# Designing a minibinder against a probable chorismate pyruvate-lyase

The target was a probable chorismate pyruvate-lyase from Gammaproteobacteria.

Target sequence: MPSKDFDRYAPSVLEDDNAIATPATDWYRSFSAAALKNPTIHGPLSHWLTLEGSLTRALQLRCREHFHVDILQEGFARPTVEEAHTLGIPVRQNAWIREVCLNGDNTPWVLARTIIPLATLSGRGRRLRNLGRRPLGAYLFSNPQWQRGPFETGLCHRVNRHQPMAARRSRFFSGHHTLLVGEYFLPTLCP

Starting binder sequence: MTLREQVRDWIAREFGVSRDDVSMGMTRLPGAFEVDLFLRERDADNPGRFRIRRILYRFTRLPD

Here is the predicted structure of the unmutated complex.
Amino acid sequence: MPSKDFDRYAPSVLEDDNAIATPATDWYRSFSAAALKNPTIHGPLSHWLTLEGSLTRALQLRCREHFHVDILQEGFARPTVEEAHTLGIPVRQNAWIREVCLNGDNTPWVLARTIIPLATLSGRGRRLRNLGRRPLGAYLFSNPQWQRGPFETGLCHRVNRHQPMAARRSRFFSGHHTLLVGEYFLPTLCP
Amino acid sequence: MTLREQVRDWIAREFGVSRDDVSMGMTRLPGAFEVDLFLRERDADNPGRFRIRRILYRFTRLPD
Repeated sequence: MPSKDFDRYAPSVLEDDNAIATPATDWYRSFSAAALKNPTIHGPLSHWLTLEGSLTRALQLRCREHFHVDILQEGFARPTVEEAHTLGIPVRQNAWIREVCLNGDNTPWVLARTIIPLATLSGRGRRLRNLGRRPLGAYLFSNPQWQRGPFETGLCHRVNRHQPMAARRSRFFSGHHTLLVGEYFLPTLCP
Repeated sequence: MTLREQVRDWIAREFGVSRDDVSMGMTRLPGAFEVDLFLRERDADNPGRFRIRRILYRFTRLPD
């Protein structure tokens, strides 16, 4: 590959799409319930939606070269009314919200959204806001202090073909402390 | 310097980002190559948030 050849190429934009970090999503109690509404999630996406182990570890094993985390948002913000109800917190209460993109081999694969209530952040979750670029899911899964609850399956309302069509989420528990982790699977994961 | 490294440099300059923050794939074509670029950028509609923007470039070889 001659490196001196680059100046002989002219760029043009073929596509320029904006991906929404976490699209509006309808949540179902189980994979089966969501599949009744949209049977296409039975395809390759079902592997990821129903994965029982660590998603982060599975993504790392899938990588040929490099896994990395991009932080899209991290800080205090108000969750959606639906998220607040799911967590059992007041709808006007701020929480620590972390949104990241999990990337394998320079390709976005998963958008992750985590909501940590104030009570959790002041208690057993106090270290979670200092993770930086560390994968939060891997930390929670490997930490015996935290237990993962049952998965809900989400059907996303995407506005373009590059946004996630489906997601999963679960609450994590440590005593009475809880937090919510949602994972939105980009089409690049299942081309 | 490889073609991939030159493209990464071009992207970094074009978008004002570090080379290490460039996320891209490349595909060779006859007389061209394509770059599938993924950028983290500030969401204009929600200023405290970022989003992933995807840009597909085609780099076409110019005549000599």

All structures were generated by modelling, and all effects on binding were predicted from them rather than measured.

## 1. Leu56Met

The Leu56Met variant was predicted to bind the target about as well as the starting design. Leu56, in the binder's third strand, formed backbone hydrogen bonds with target Leu14 and Glu15 and lay against both. Methionine preserved all of this. Backbone pairing does not require a particular side chain, and one flexible hydrophobic group could apparently replace the other. The mutation was not kept.

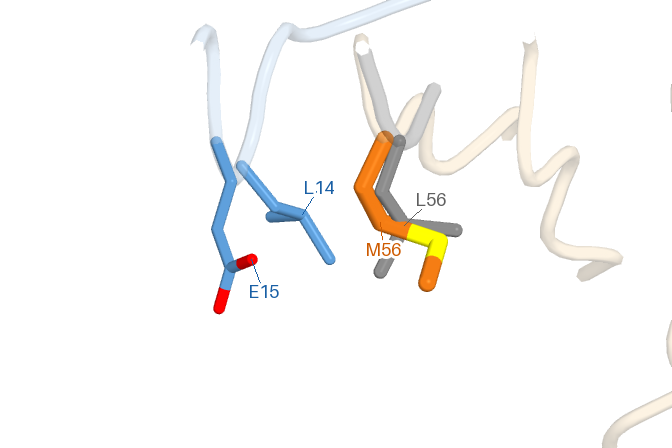
Leu56Met beside target Leu14 and Glu15, with the old side chain in gray, the new one in orange and target residues in blue. These views use one predicted model apiece and draw its polar contacts as dashes; the discussion ignores those that don't recur across predictions.

## 2. Glu34Leu

The binder bearing Glu34Leu performed like the starting design in the predictions. This second-strand position only grazed target Leu14, whether it held glutamate or leucine. Elsewhere, binder Phe38 gained a contact with target Thr107. The new hydrophobic side chain probably met too little of the target to matter, and Glu34 stayed.

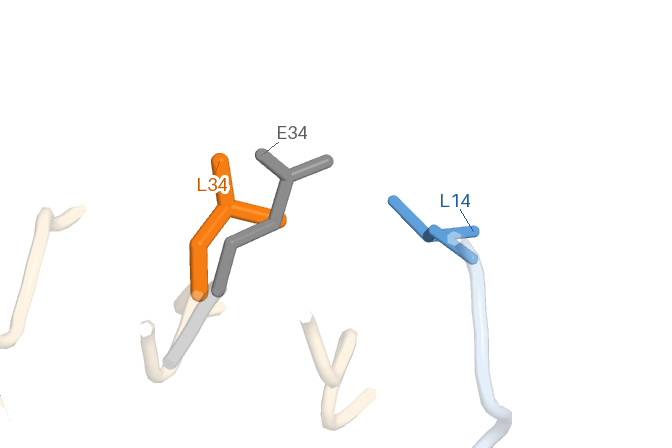
Glu34Leu with target Leu14.

## 3. Phe50His

For Phe50His, predicted binding went down. Phe50, in the third strand, had rested against target Leu72 and paired with its backbone. Histidine lost that pairing and only brushed Leu72 and Gln73. Binder Arg40 also lost its hydrogen bond to the backbone of target Ile71, and binder Arg49 no longer lay against Gln73. A smaller, more polar ring is a poorer partner for leucine, which may have loosened this whole region. Phenylalanine was retained.

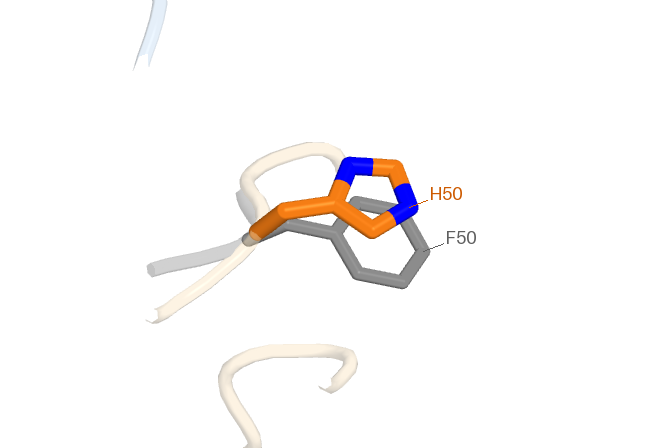
Phe50His, with the old binder laid onto the new pose and no target residue near enough to be drawn.

## 4. Arg58Ser

The Arg58Ser variant was expected to bind about as well as the starting design. Serine preserved this third-strand residue's backbone pairing with target Ser12 and its contact with Leu14, although a further hydrogen bond to Ser12 disappeared. Binder Phe38 again picked up target Thr107. The position seemed to contribute mainly through its backbone, with little need for a long, charged side chain. The mutation was not adopted.

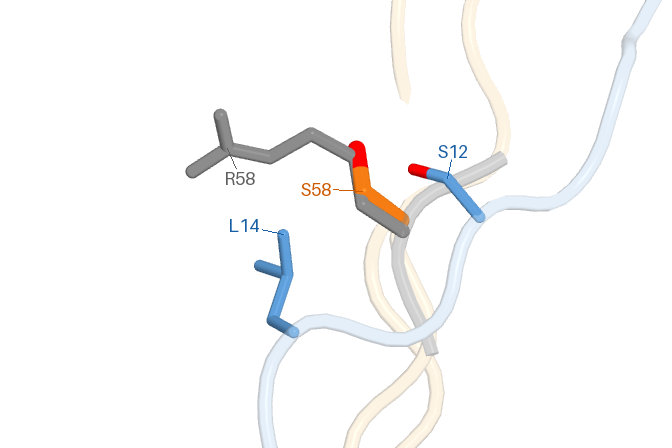
Arg58Ser with target Ser12 and Leu14.

## 5. Ser23Asn

The binder bearing Ser23Asn was predicted to outperform the starting design. In the first strand, Ser23 had touched target Asn106 and formed a hydrogen bond to its backbone. Asparagine kept the contact without the hydrogen bond, while binder Arg51 gained a contact with target Ala19. These changes do not clearly explain the improvement, though a somewhat larger polar group may have fitted better beside this target loop. This became the best design so far.

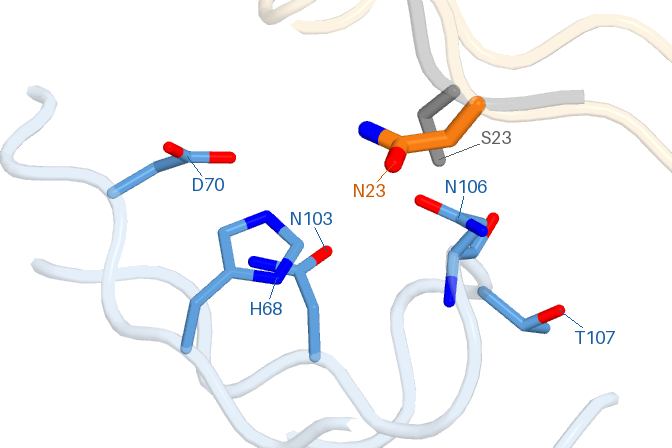
Ser23Asn with target His68, Asp70, Asn103, Asn106 and Thr107.

## 6. Leu56Val

With Leu56Val, made on the Ser23Asn design, computed binding fell. Valine maintained the backbone bonds and contacts with target Leu14 and Glu15 and also touched His162, while binder Arg54 gained target Ile20. However, binder Asn23, Phe38 and Arg49 lost their packing against target Asn106, Thr188 and Gln73, respectively. Since methionine had been tolerated here, the shorter valine, branched next to the backbone, may have altered how the binder sat. Leu56 remained.

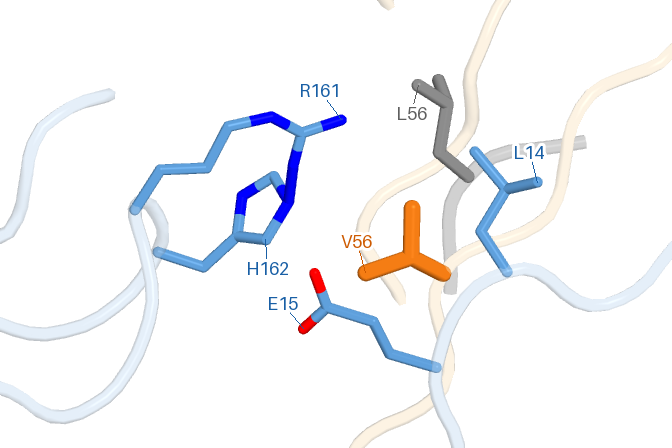
Leu56Val with target Leu14, Glu15, Arg161 and His162.

## 7. Arg49His

The Arg49His variant was predicted to bind the target worse than the best design so far. From a binder loop, Arg49 had formed a salt bridge with target Glu99 and both touched and hydrogen-bonded to Gln73. Histidine made no lasting contact, presumably because it is shorter and mostly uncharged. Binder Arg40 also lost its bond to target Ile71, and binder Arg51 and Ile52 lost touch with target Ala19 and Cys101, respectively. The mutation was dropped.

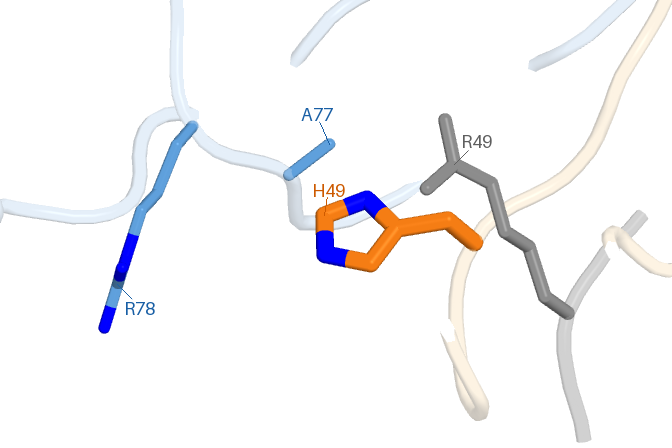
Arg49His with target Ala77 and Arg78, the old binder laid onto the new pose.

## 8. Arg40Glu

The binder bearing Arg40Glu fell far short of the best design so far in the predictions. Arg40, in the second strand, had lain against target Asp70 and hydrogen-bonded to the backbone of Ile71, despite the nearby positive charge of target Arg133. Glutamate held no stable contact, the binder shifted, and binder Asn23, Phe38 and Arg49 each lost packing. Glutamate cannot donate a hydrogen bond to a backbone carbonyl and may have been repelled by Asp70, costs that evidently outweighed any relief near Arg133. Arginine was retained.

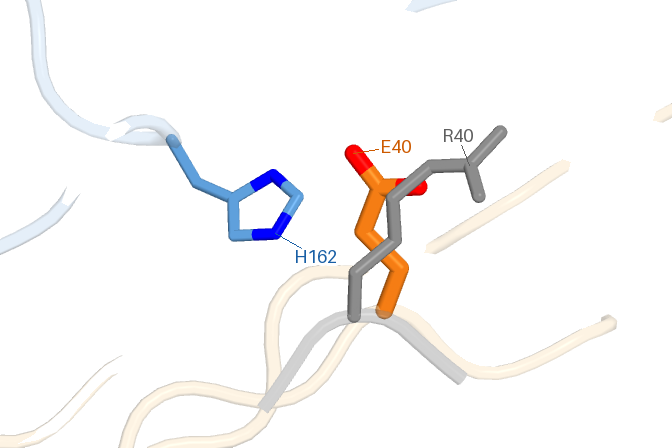
Arg40Glu with target His162, the old binder laid onto the new pose.

## 9. Phe59Lys

For Phe59Lys, predicted binding dropped sharply. Phe59, in the third strand, had nestled against target Phe6, Tyr9 and Pro11. Lysine touched all three and Ala10 as well, but it placed a charged, flexible chain among rings that probably favored a flat, hydrophobic partner. Farther along the strand, binder Arg54 lost its salt bridge with target Asp17, and binder Arg51 and Ile55 lost contact with target Ala19 and Asp16, respectively. Touching more residues did not mean fitting them better, and Phe59 stayed.

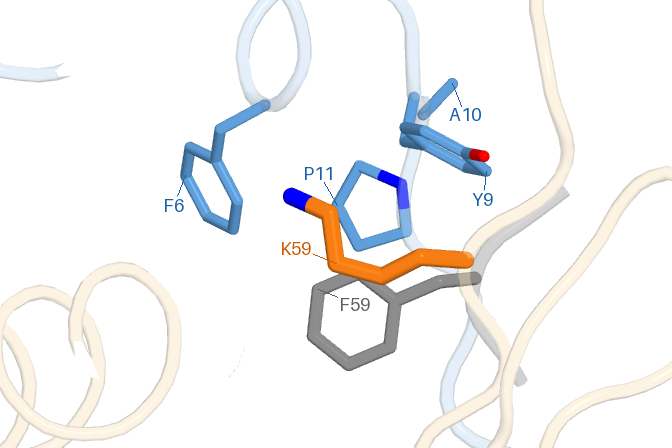
Phe59Lys with target Phe6, Tyr9, Ala10 and Pro11.

## 10. Arg61Tyr

The Arg61Tyr variant was modelled as binding about as well as the best design so far. At the end of the third strand, Arg61 had touched target Tyr9 while sitting near the like charge of target Arg8. Tyrosine removed that pairing of positive charges, kept the Tyr9 contact, and both lay against Arg8 and hydrogen-bonded to it. The contacts do not explain why such favorable-looking chemistry brought no clear gain. The mutation was not carried forward.

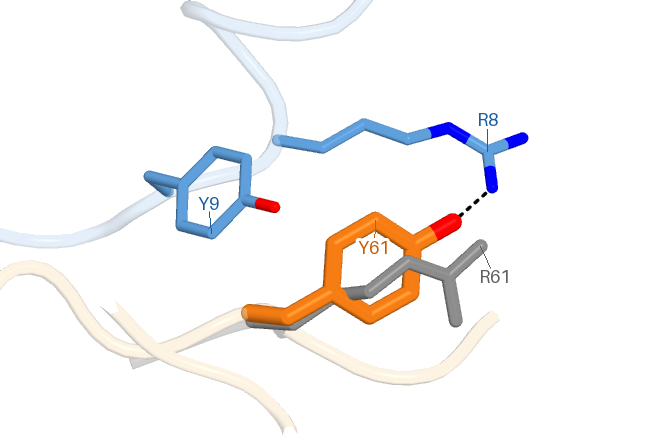
Arg61Tyr with target Arg8 and Tyr9.

## 11. Phe38Trp

The binder bearing Phe38Trp was predicted to outperform the best design so far. In the second strand, Phe38 had contacted target Ile20, Pro108 and Thr188. Tryptophan kept all three and also reached His162. Its larger ring system probably covered this partly hydrophobic surface more fully. The design with Ser23Asn + Phe38Trp became the best so far.

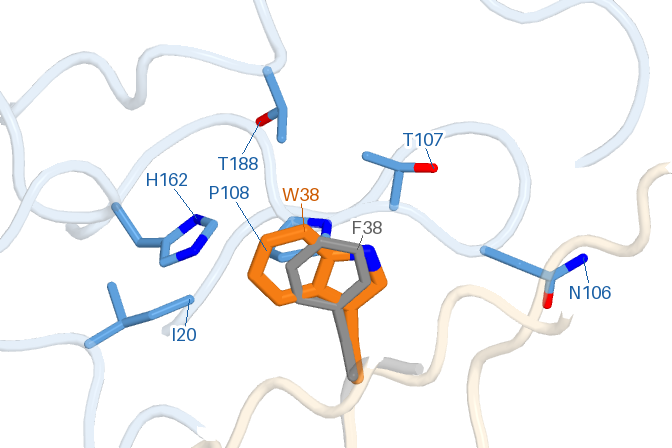
Phe38Trp with target Ile20, Asn106, Thr107, Pro108, His162 and Thr188.

## 12. Arg4Gln

With Arg4Gln, computed binding was essentially flat. Arg4, in the binder's helix, had made only glancing contact with target Asn106, and glutamine made no consistent contact at all. A position so peripheral probably had little to lose. The mutation was not kept.

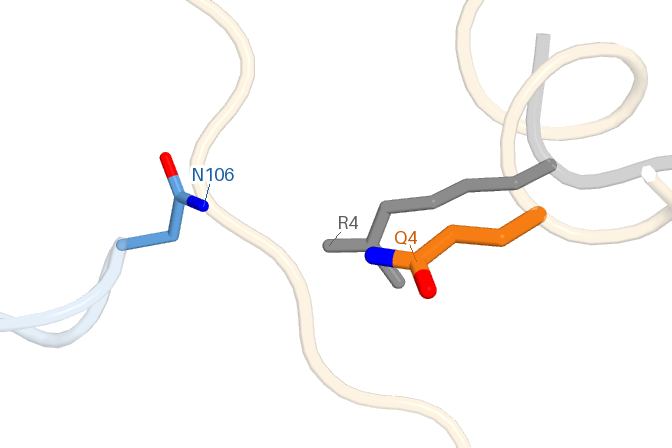
Arg4Gln with target Asn106.

## 13. Phe59Ser

The Phe59Ser variant was predicted to bind far worse than the best design so far. Serine still touched target Tyr9 and Pro11 but no longer reached Phe6. Binder Trp38 lost target His162 and binder Arg58 lost a hydrogen bond to target Ser12, although binder Leu62 gained a contact with Tyr9. With both long, charged lysine and small, polar serine faring badly, the likely requirement was a bulky hydrophobic side chain. Phenylalanine was again retained.

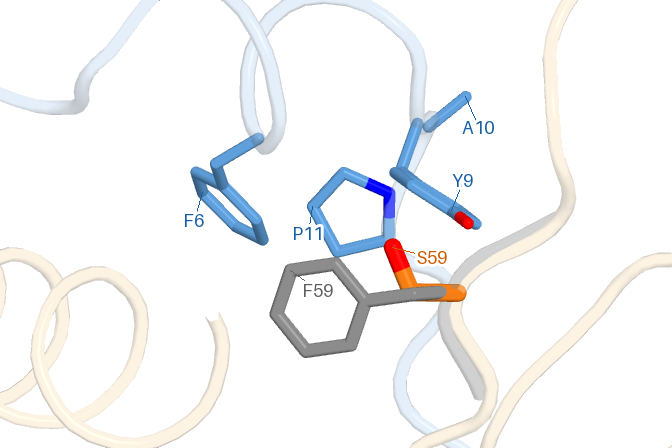
Phe59Ser with target Phe6, Tyr9, Ala10 and Pro11.

## 14. Ile52Leu

The binder bearing Ile52Leu surpassed the best design so far in predicted binding. Ile52, in the third strand, had paired with the backbone of target Ile20 and touched Ile20, Leu72 and Cys101. Leucine kept the Ile20 interactions, traded Leu72 and Cys101 for Pro108, and added backbone pairing with Ala19. Binder Arg53 also gained a contact with target Asn18. The two side chains are isomers, so shape was the likely cause: moving the branch away from the backbone may have let the chains pair more closely. The mutation was carried forward.

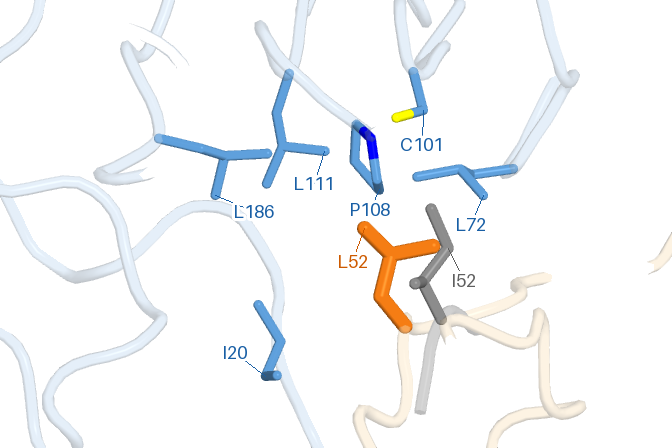
Ile52Leu with target Ile20, Leu72, Cys101, Pro108, Leu111 and Leu186.

## 15. Asn23Ile

For Asn23Ile, predicted binding went far down against the best design so far. Isoleucine touched target Asn106 as asparagine had, while binder Arg51 lost its contact with target Ala19. That small difference hardly accounts for so large a drop. Both serine and asparagine are polar, so a branched hydrophobic group may have been ill suited to the polar surroundings of Asn106. Asn23 was retained.

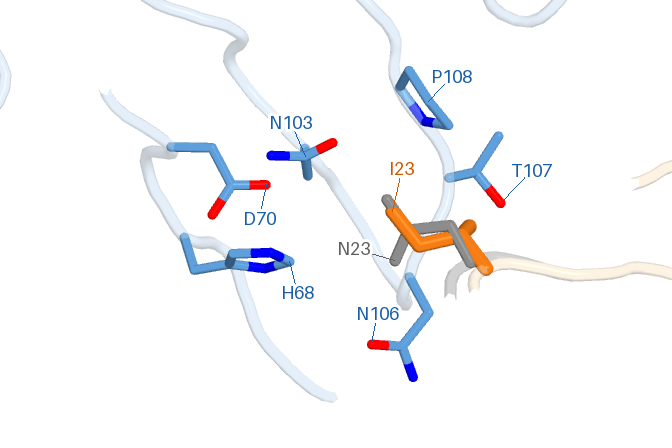
Asn23Ile with target His68, Asp70, Asn103, Asn106, Thr107 and Pro108.

## The final design

The best design overall carried Ser23Asn + Phe38Trp + Ile52Leu. It was predicted to bind far better than the starting design, and its interface was modelled with confidence.

Final binder sequence: MTLREQVRDWIAREFGVSRDDVNMGMTRLPGAFEVDLWLRERDADNPGRFRLRRILYRFTRLPD

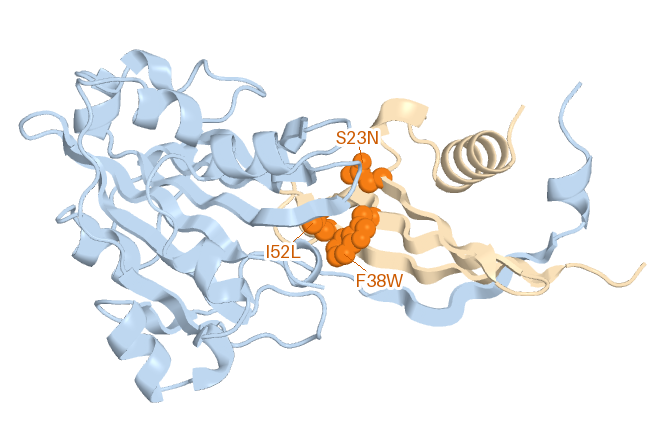
The whole final complex, with the target in pale blue, the binder in pale orange and the side chains that differ from the start as orange spheres.

## What this target wants from a binder

The predictions favored a long binder strand, running from Phe50 to the loop residue Leu62, whose backbone paired with the target between Arg8 and Ile20 and at Leu72. Hydrophobic side chains supported it: Phe59 against target Phe6, Tyr9 and Pro11, Phe50 against target Leu72, and Leu52 and Trp38 against target Ile20 and Pro108. The binder's helix also covered target Phe6 through Leu3, Gln6, Val7 and Trp10, though these were never varied.

At the polar sites, the predictions favored binder Arg40 beside target Asp70 and Ile71, binder Arg49 reaching target Glu99 and Gln73, and binder Asn23 beside target Asn106. Binder position 56 accepted leucine or methionine, and the substitutions tried at 4, 34, 58 and 61 made little difference.

The predictions argued most strongly against a charged or small polar residue at binder position 59, a negative charge at 40 and a branched hydrophobic residue at 23. They also disfavored histidine at 49 or 50 and valine at 56.